Side chains at a helical site on a DUF4351 domain

A single leucine stands out on this target, a DUF4351 domain-containing protein from Actinomycetes, because both contacting helices of an 80-residue minibinder converge on it. The effects that follow, structures and outcomes alike, come from a structural model and are plausible predictions that no experiment has checked.

Target sequence: MTTGDMLRLEGIAEGRTEERATVVLELLTTKFGDISETVRHSVRNAPLADLTTWTTRILTAETIDAIFA

Starting binder: MFDELYEEFVKRVKEIMDEAFKEGKISEEHKERLADILEEAYREFEREYKKQGREEEAKEALKLLLDLMLELIKRVKEKQ

That leucine is the target's L59, which the binder's second and third helices meet through L34, M69, L70 and I73. The site also includes the target's nonpolar V23 and L27, several threonines, and the charged R20, E26 and K31. All mutations are in the binder. Each mutant is compared with the reference, the highest-ranking design up to that point, which is initially the starting binder.

With L to F at position 66, predicted affinity rises sharply. The leucine, on the third helix, touches the target's L27 and T30. The phenylalanine keeps both and also reaches K31, I58 and L59, so the larger ring probably fills nonpolar space that leucine leaves open. The binder's K77 also gains a hydrogen bond to the backbone of the target's T60. This mutant becomes the reference.

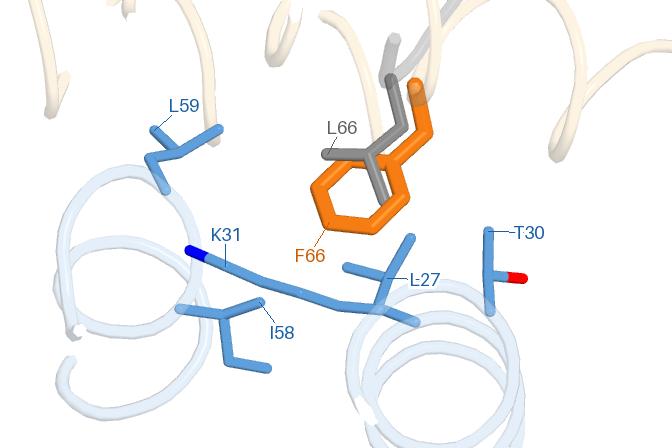
L to F at position 66 beside L27, T30, K31, I58 and L59, with the old side chain gray, the new one orange and target residues blue. Dashes in these pictures mark polar contacts in a single prediction; a bond that most other predictions lack is treated as absent in the text.

Changing K to L at position 59 makes predicted binding weaker. The binder's lysine lies against the target's E26 and forms a salt bridge with it. Leucine cannot pair with that charge and only grazes T22, V23 and E26, which likely explains the loss. The lysine stays.

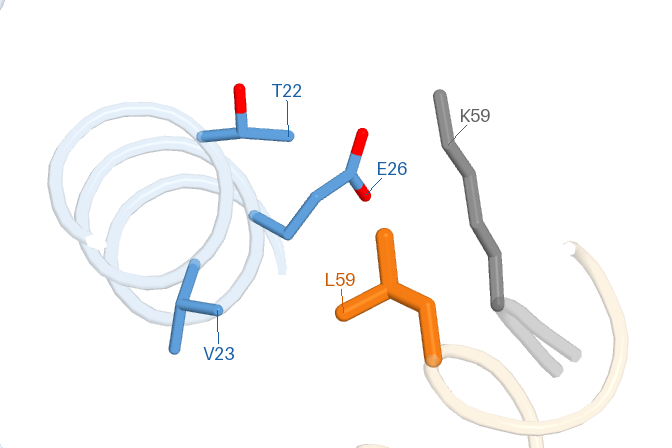
K to L at position 59, near the target's T22, V23 and E26.

A mutant combining E to D at position 32, E to D at position 39 and K to Q at position 63 ranks far lower, and the model cannot place it reliably. In the reference, the binder's E39 forms a salt bridge with the target's R20 and a hydrogen bond with T55, while E32 and K63 make only glancing contact. Aspartate may be too short to span position 39's gap to the target, but the three effects cannot be separated.

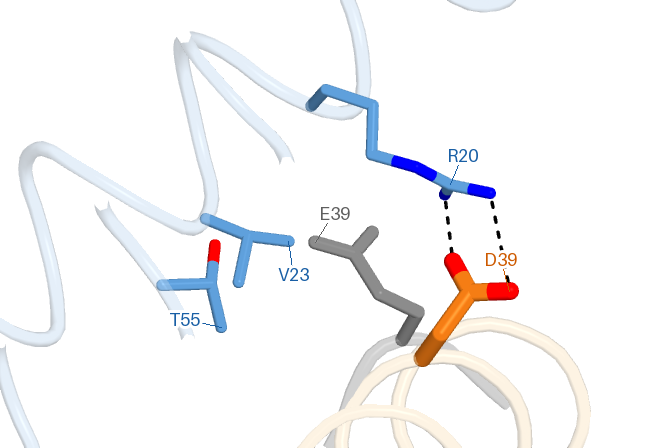
E to D at position 39, with the target's R20, V23 and T55.

E to K at position 71 leaves predicted affinity about the same. Neither side chain makes lasting contact with the target, so even a charge reversal at this third-helix position seems to matter little. The reference is kept.

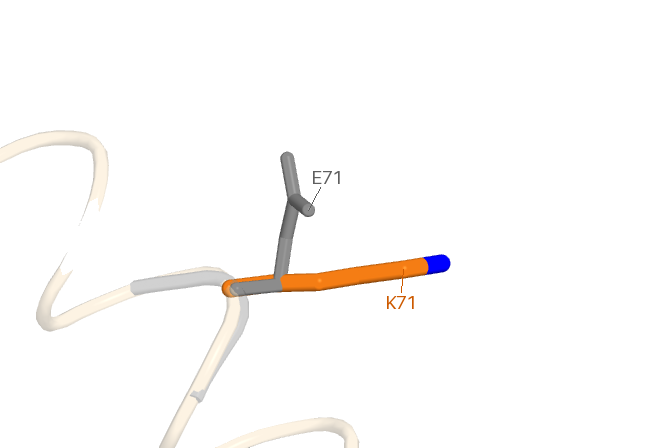
E to K at position 71, with no target residue near enough to draw.

Together, A to G at position 35, L to Q at position 38 and Y to F at position 42 are computed to be very unfavorable, leaving no dependable bound structure. Along the reference's second helix, A35 sits against the target's T55 and T56, L38 against L27, and Y42 against E19, T22 and V23. Glycine can loosen a helix, glutamine puts a polar group beside a leucine, and phenylalanine lacks tyrosine's hydroxyl. Any of these could contribute.

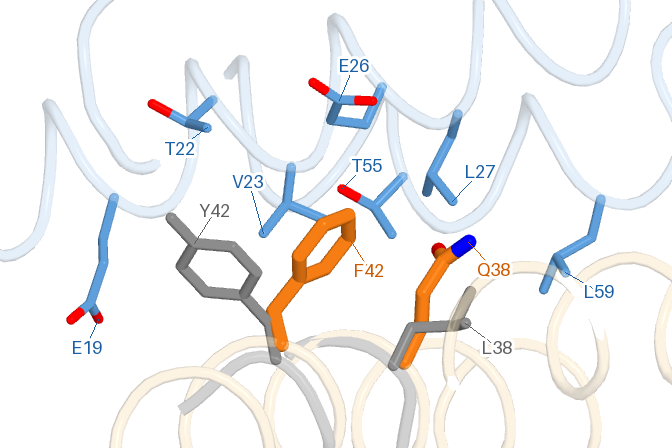
Y to F at position 42 and L to Q at position 38, laid onto the reference's pose near the target's E19, T22, V23 and L27.

After L to R at position 70, predicted affinity falls. The leucine touches both K31 and L59 of the target. Arginine loses L59 and brings a positive charge close to K31, and the binder's K77 loses its backbone hydrogen bond. Lost nonpolar contact and charge repulsion are both plausible costs, and the leucine is retained.

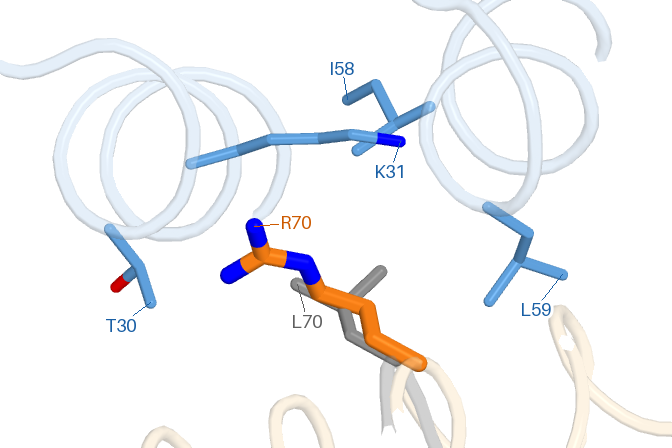
L to R at position 70, beside the target's T30, K31, I58 and L59.

The mutant with E to Q at position 28 ranks level with the reference and does not replace it. Both side chains merely brush the target's T56, suggesting that the charge does little at this edge of the interface.

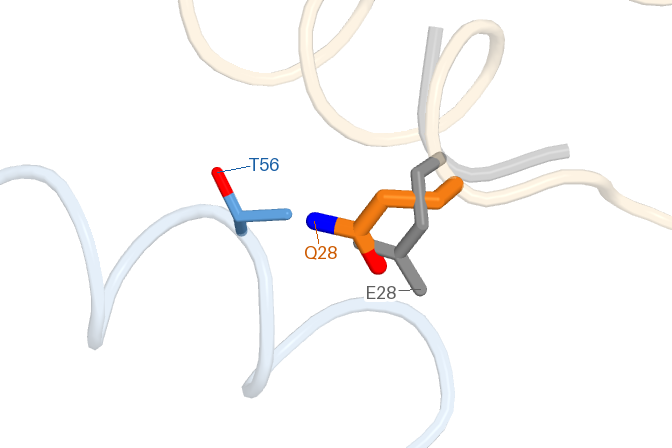
E to Q at position 28, next to the target's T56.

Predicted binding is much weaker with Y to R at position 42, K to T at position 59 and L to Y at position 70, and the placement of the binder becomes uncertain. The mutant removes the ring beside the target's V23, the salt bridge to E26 and a leucine against L59 all at once, so no single mutation can take the blame.

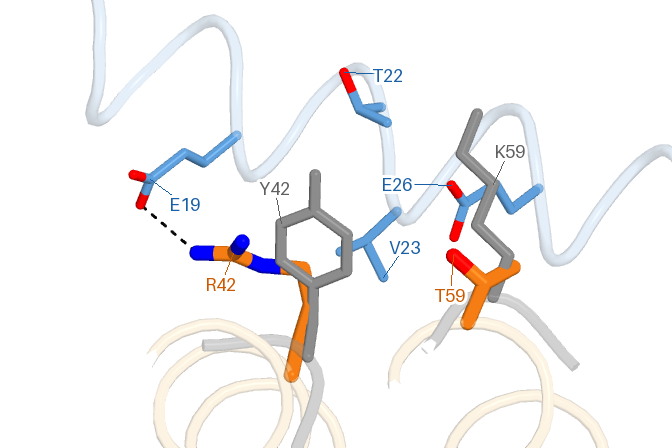
Y to R at position 42 and K to T at position 59, near the target's E19, T22, V23 and E26.

Combining E to Q at position 28, K to L at position 31 and D to L at position 67 makes predicted binding stronger. Position 28 still only brushes the target's T56. The binder's new L31 covers the target's L59 and T60, as the lysine did, but without a charge. L67 settles against T30, which the aspartate hardly reached, while the hydrogen bond from the binder's K77 is lost. Since the glutamine alone made no difference, one or both leucines probably help by making the contact more nonpolar. All three mutations enter the reference.

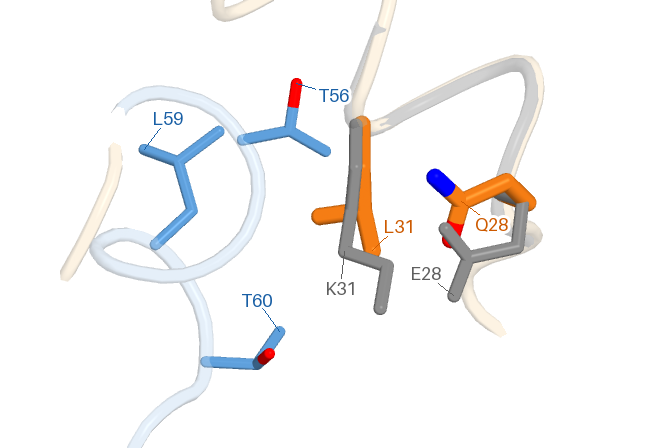
K to L at position 31 and E to Q at position 28, with the target's T56, L59 and T60.

On this new reference, K to L at position 59 ranks far lower. The salt bridge to the target's E26 disappears again, and the binder's Y42 also loses contact with E19 and T22. New contacts from the binder's L62 to V23 and L27 do not compensate. A loss in two backgrounds argues that the charge pair matters, and the lysine remains.

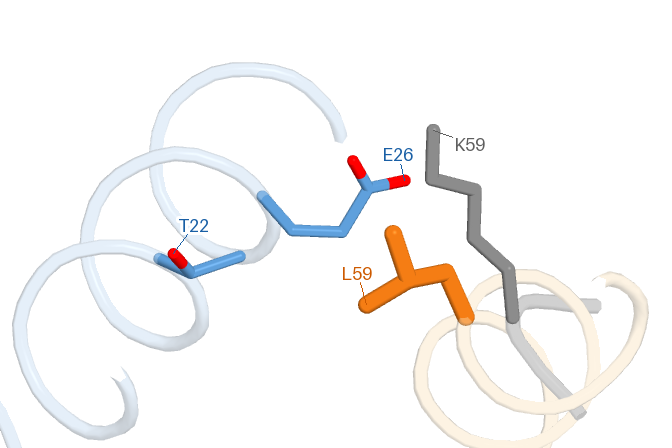
K to L at position 59, beside the target's T22 and E26.

Y to W at position 42 is computed to be roughly neutral. Tryptophan keeps the target's T22 and V23 but gives up E19, and the binder's L34 slips off L59. A larger aromatic ring appears to be tolerated without adding anything, so tyrosine stays.

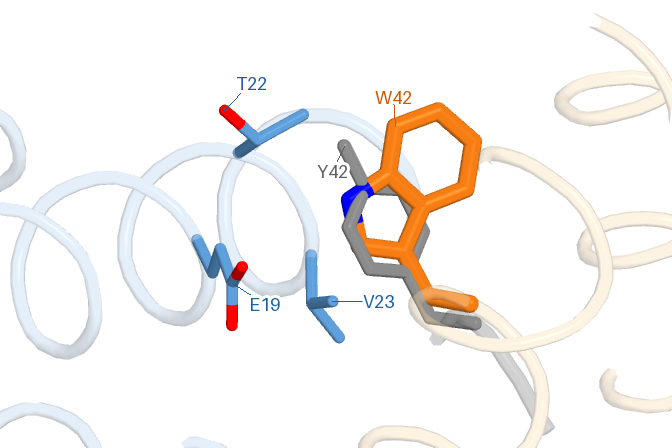
Y to W at position 42, with the target's E19, T22 and V23.

Predicted affinity falls with Y to R at position 42. Arginine still touches the target's V23, and it adds a salt bridge to E26 and a hydrogen bond to the backbone of E19, but it loses T22. These polar bonds apparently do not repay the loss of a broad ring against the target's helix. The reference is unchanged.

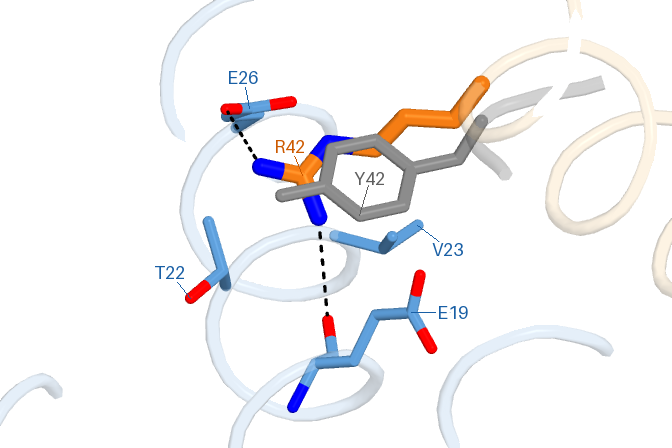
Y to R at position 42, among the target's E19, T22, V23 and E26.

The combination of A to F at position 35, L to K at position 38 and I to F at position 73 ranks much lower and yields no trustworthy complex. The original residues touch the target's T55 and T56, L27, and L59, respectively. The rings may crowd close-fitting positions and the lysine may bury a charge, though none is tested alone.

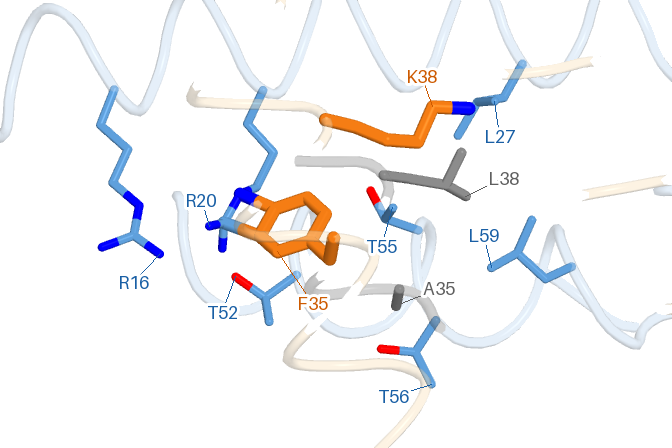
A to F at position 35 and L to K at position 38, near the target's L27, T55, T56 and L59.

L to F at position 70 is computed to be strongly unfavorable. The ring keeps the target's K31 but loses L59, and the binder's L34 also parts from L59. Phenylalanine is uncharged and nonpolar, so shape is the likely problem. Like arginine, it fails to reproduce leucine's fit against L59, and it is not kept.

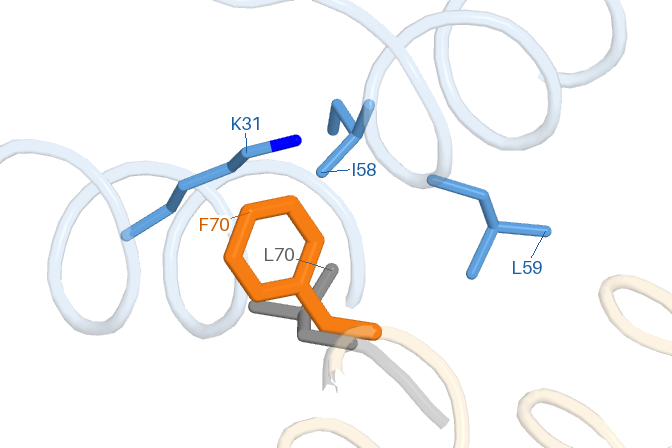
L to F at position 70, beside the target's K31, I58 and L59.

With Y to F at position 6, the ranking hardly moves. This residue is on the first helix and has no stable contact with the target in either form. The reference keeps its tyrosine.

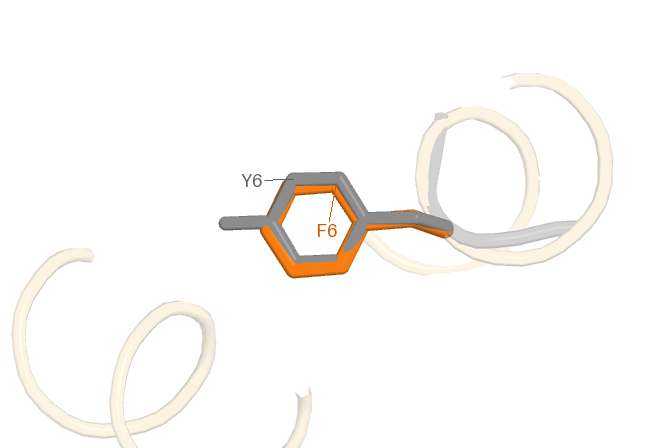
Y to F at position 6, with no target residue within drawing range.

L to T at position 31 also leaves predicted affinity essentially unchanged. Threonine only skims the target's T56, L59 and T60, whereas leucine rests on the latter two, and the binder's K77 regains its hydrogen bond. A large nonpolar side chain thus seems unnecessary here. This hints that L67 contributed to the earlier gain, without isolating it. L31 is retained.

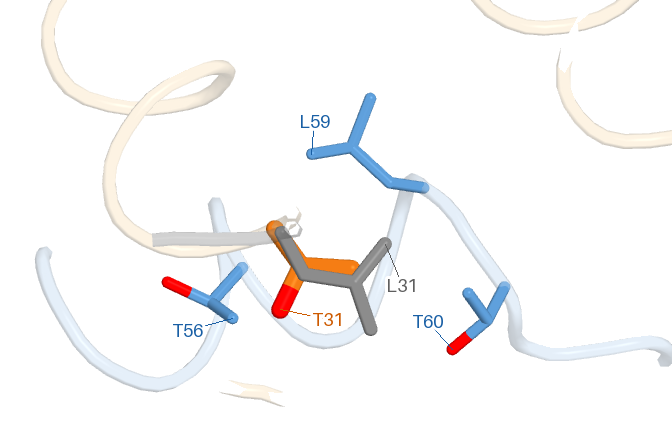
L to T at position 31, near the target's T56, L59 and T60.

For L to M at position 31, Y to L at position 42 and L to F at position 70, predicted binding is far weaker, and the model settles on no reliable arrangement. The phenylalanine is very costly on its own and could account for this. The effects of methionine beside the target's L59 and T60, and of losing the ring beside V23, remain unresolved.

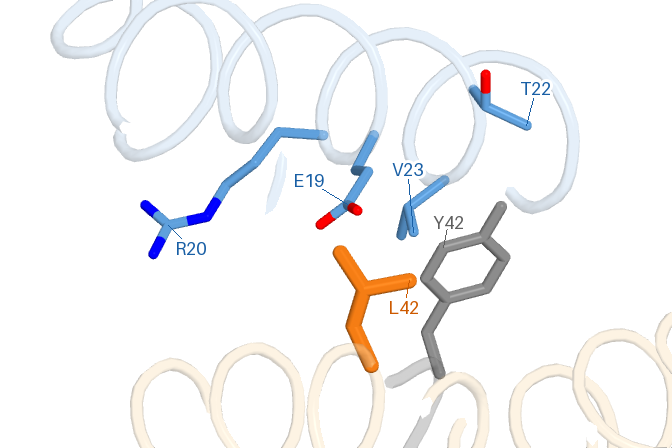
Y to L at position 42, with the target's E19, R20, T22 and V23.

With E to F at position 39, predicted affinity rises. The glutamate's salt bridge to the target's R20 is gone, but the ring stays against R20 and extends to V23, T52 and T55. Covering this wider patch, including the threonines' methyl groups, probably outweighs an exposed charge pair. The binder's E32 also gains contact with T56, and K77 touches T60 and bonds to its backbone again. The mutation is kept.

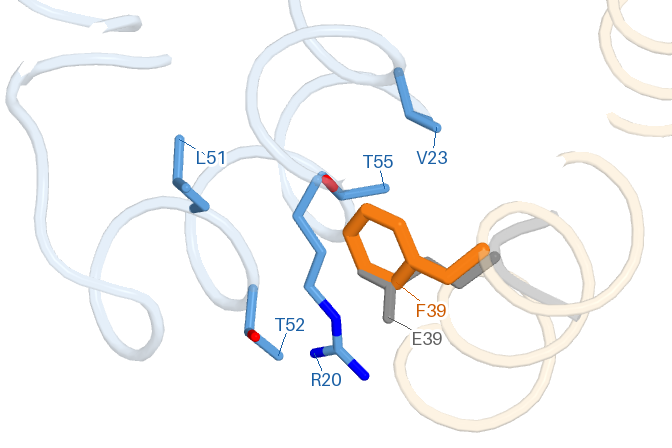
E to F at position 39, among the target's R20, V23, L51, T52 and T55.

This mutant is the best design overall and ranks far above the start. Its confidently predicted interface includes a salt bridge from the binder's R43 to the target's E19. It carries Q28, L31, F39, F66 and L67.

Final binder: MFDELYEEFVKRVKEIMDEAFKEGKISQEHLERLADILFEAYREFEREYKKQGREEEAKEALKLLFLLMLELIKRVKEKQ

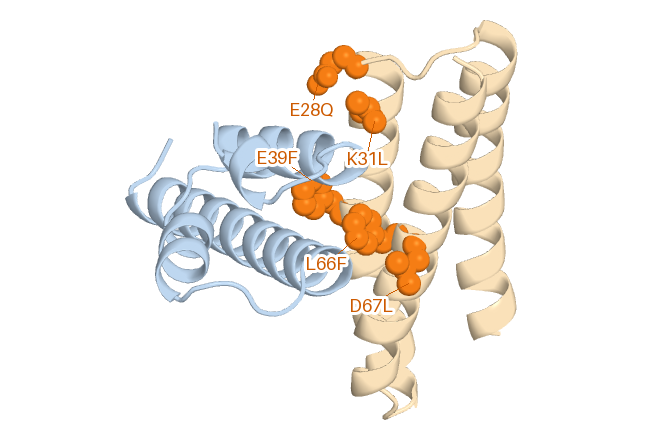
The final complex, with the target pale blue, the binder pale orange and side chains that differ from the start as orange spheres.

The predictions favor a largely nonpolar binder face with rings in particular places. Phenylalanine suits position 66, spanning the target's L27 to L59, and position 39, between R20, V23, T52 and T55. Position 42 prefers tyrosine or tryptophan against T22 and V23. Position 70 favors leucine against the target's L59, and position 59 favors lysine paired with E26. Leucine at position 67 is a reasonable choice beside T30, although it is tested only in combination. A35, L38 and I73 are worth preserving, with the caution that they too are changed only in groups. Positions 6, 28, 31 and 71 tolerate the single substitutions tried.

The predictions disfavor removing the positive charge at position 59, placing arginine or phenylalanine at position 70, and trading the ring at position 42 for arginine. Neither added bulk nor an added salt bridge is expected to help unless the side chain also fits its patch of the target.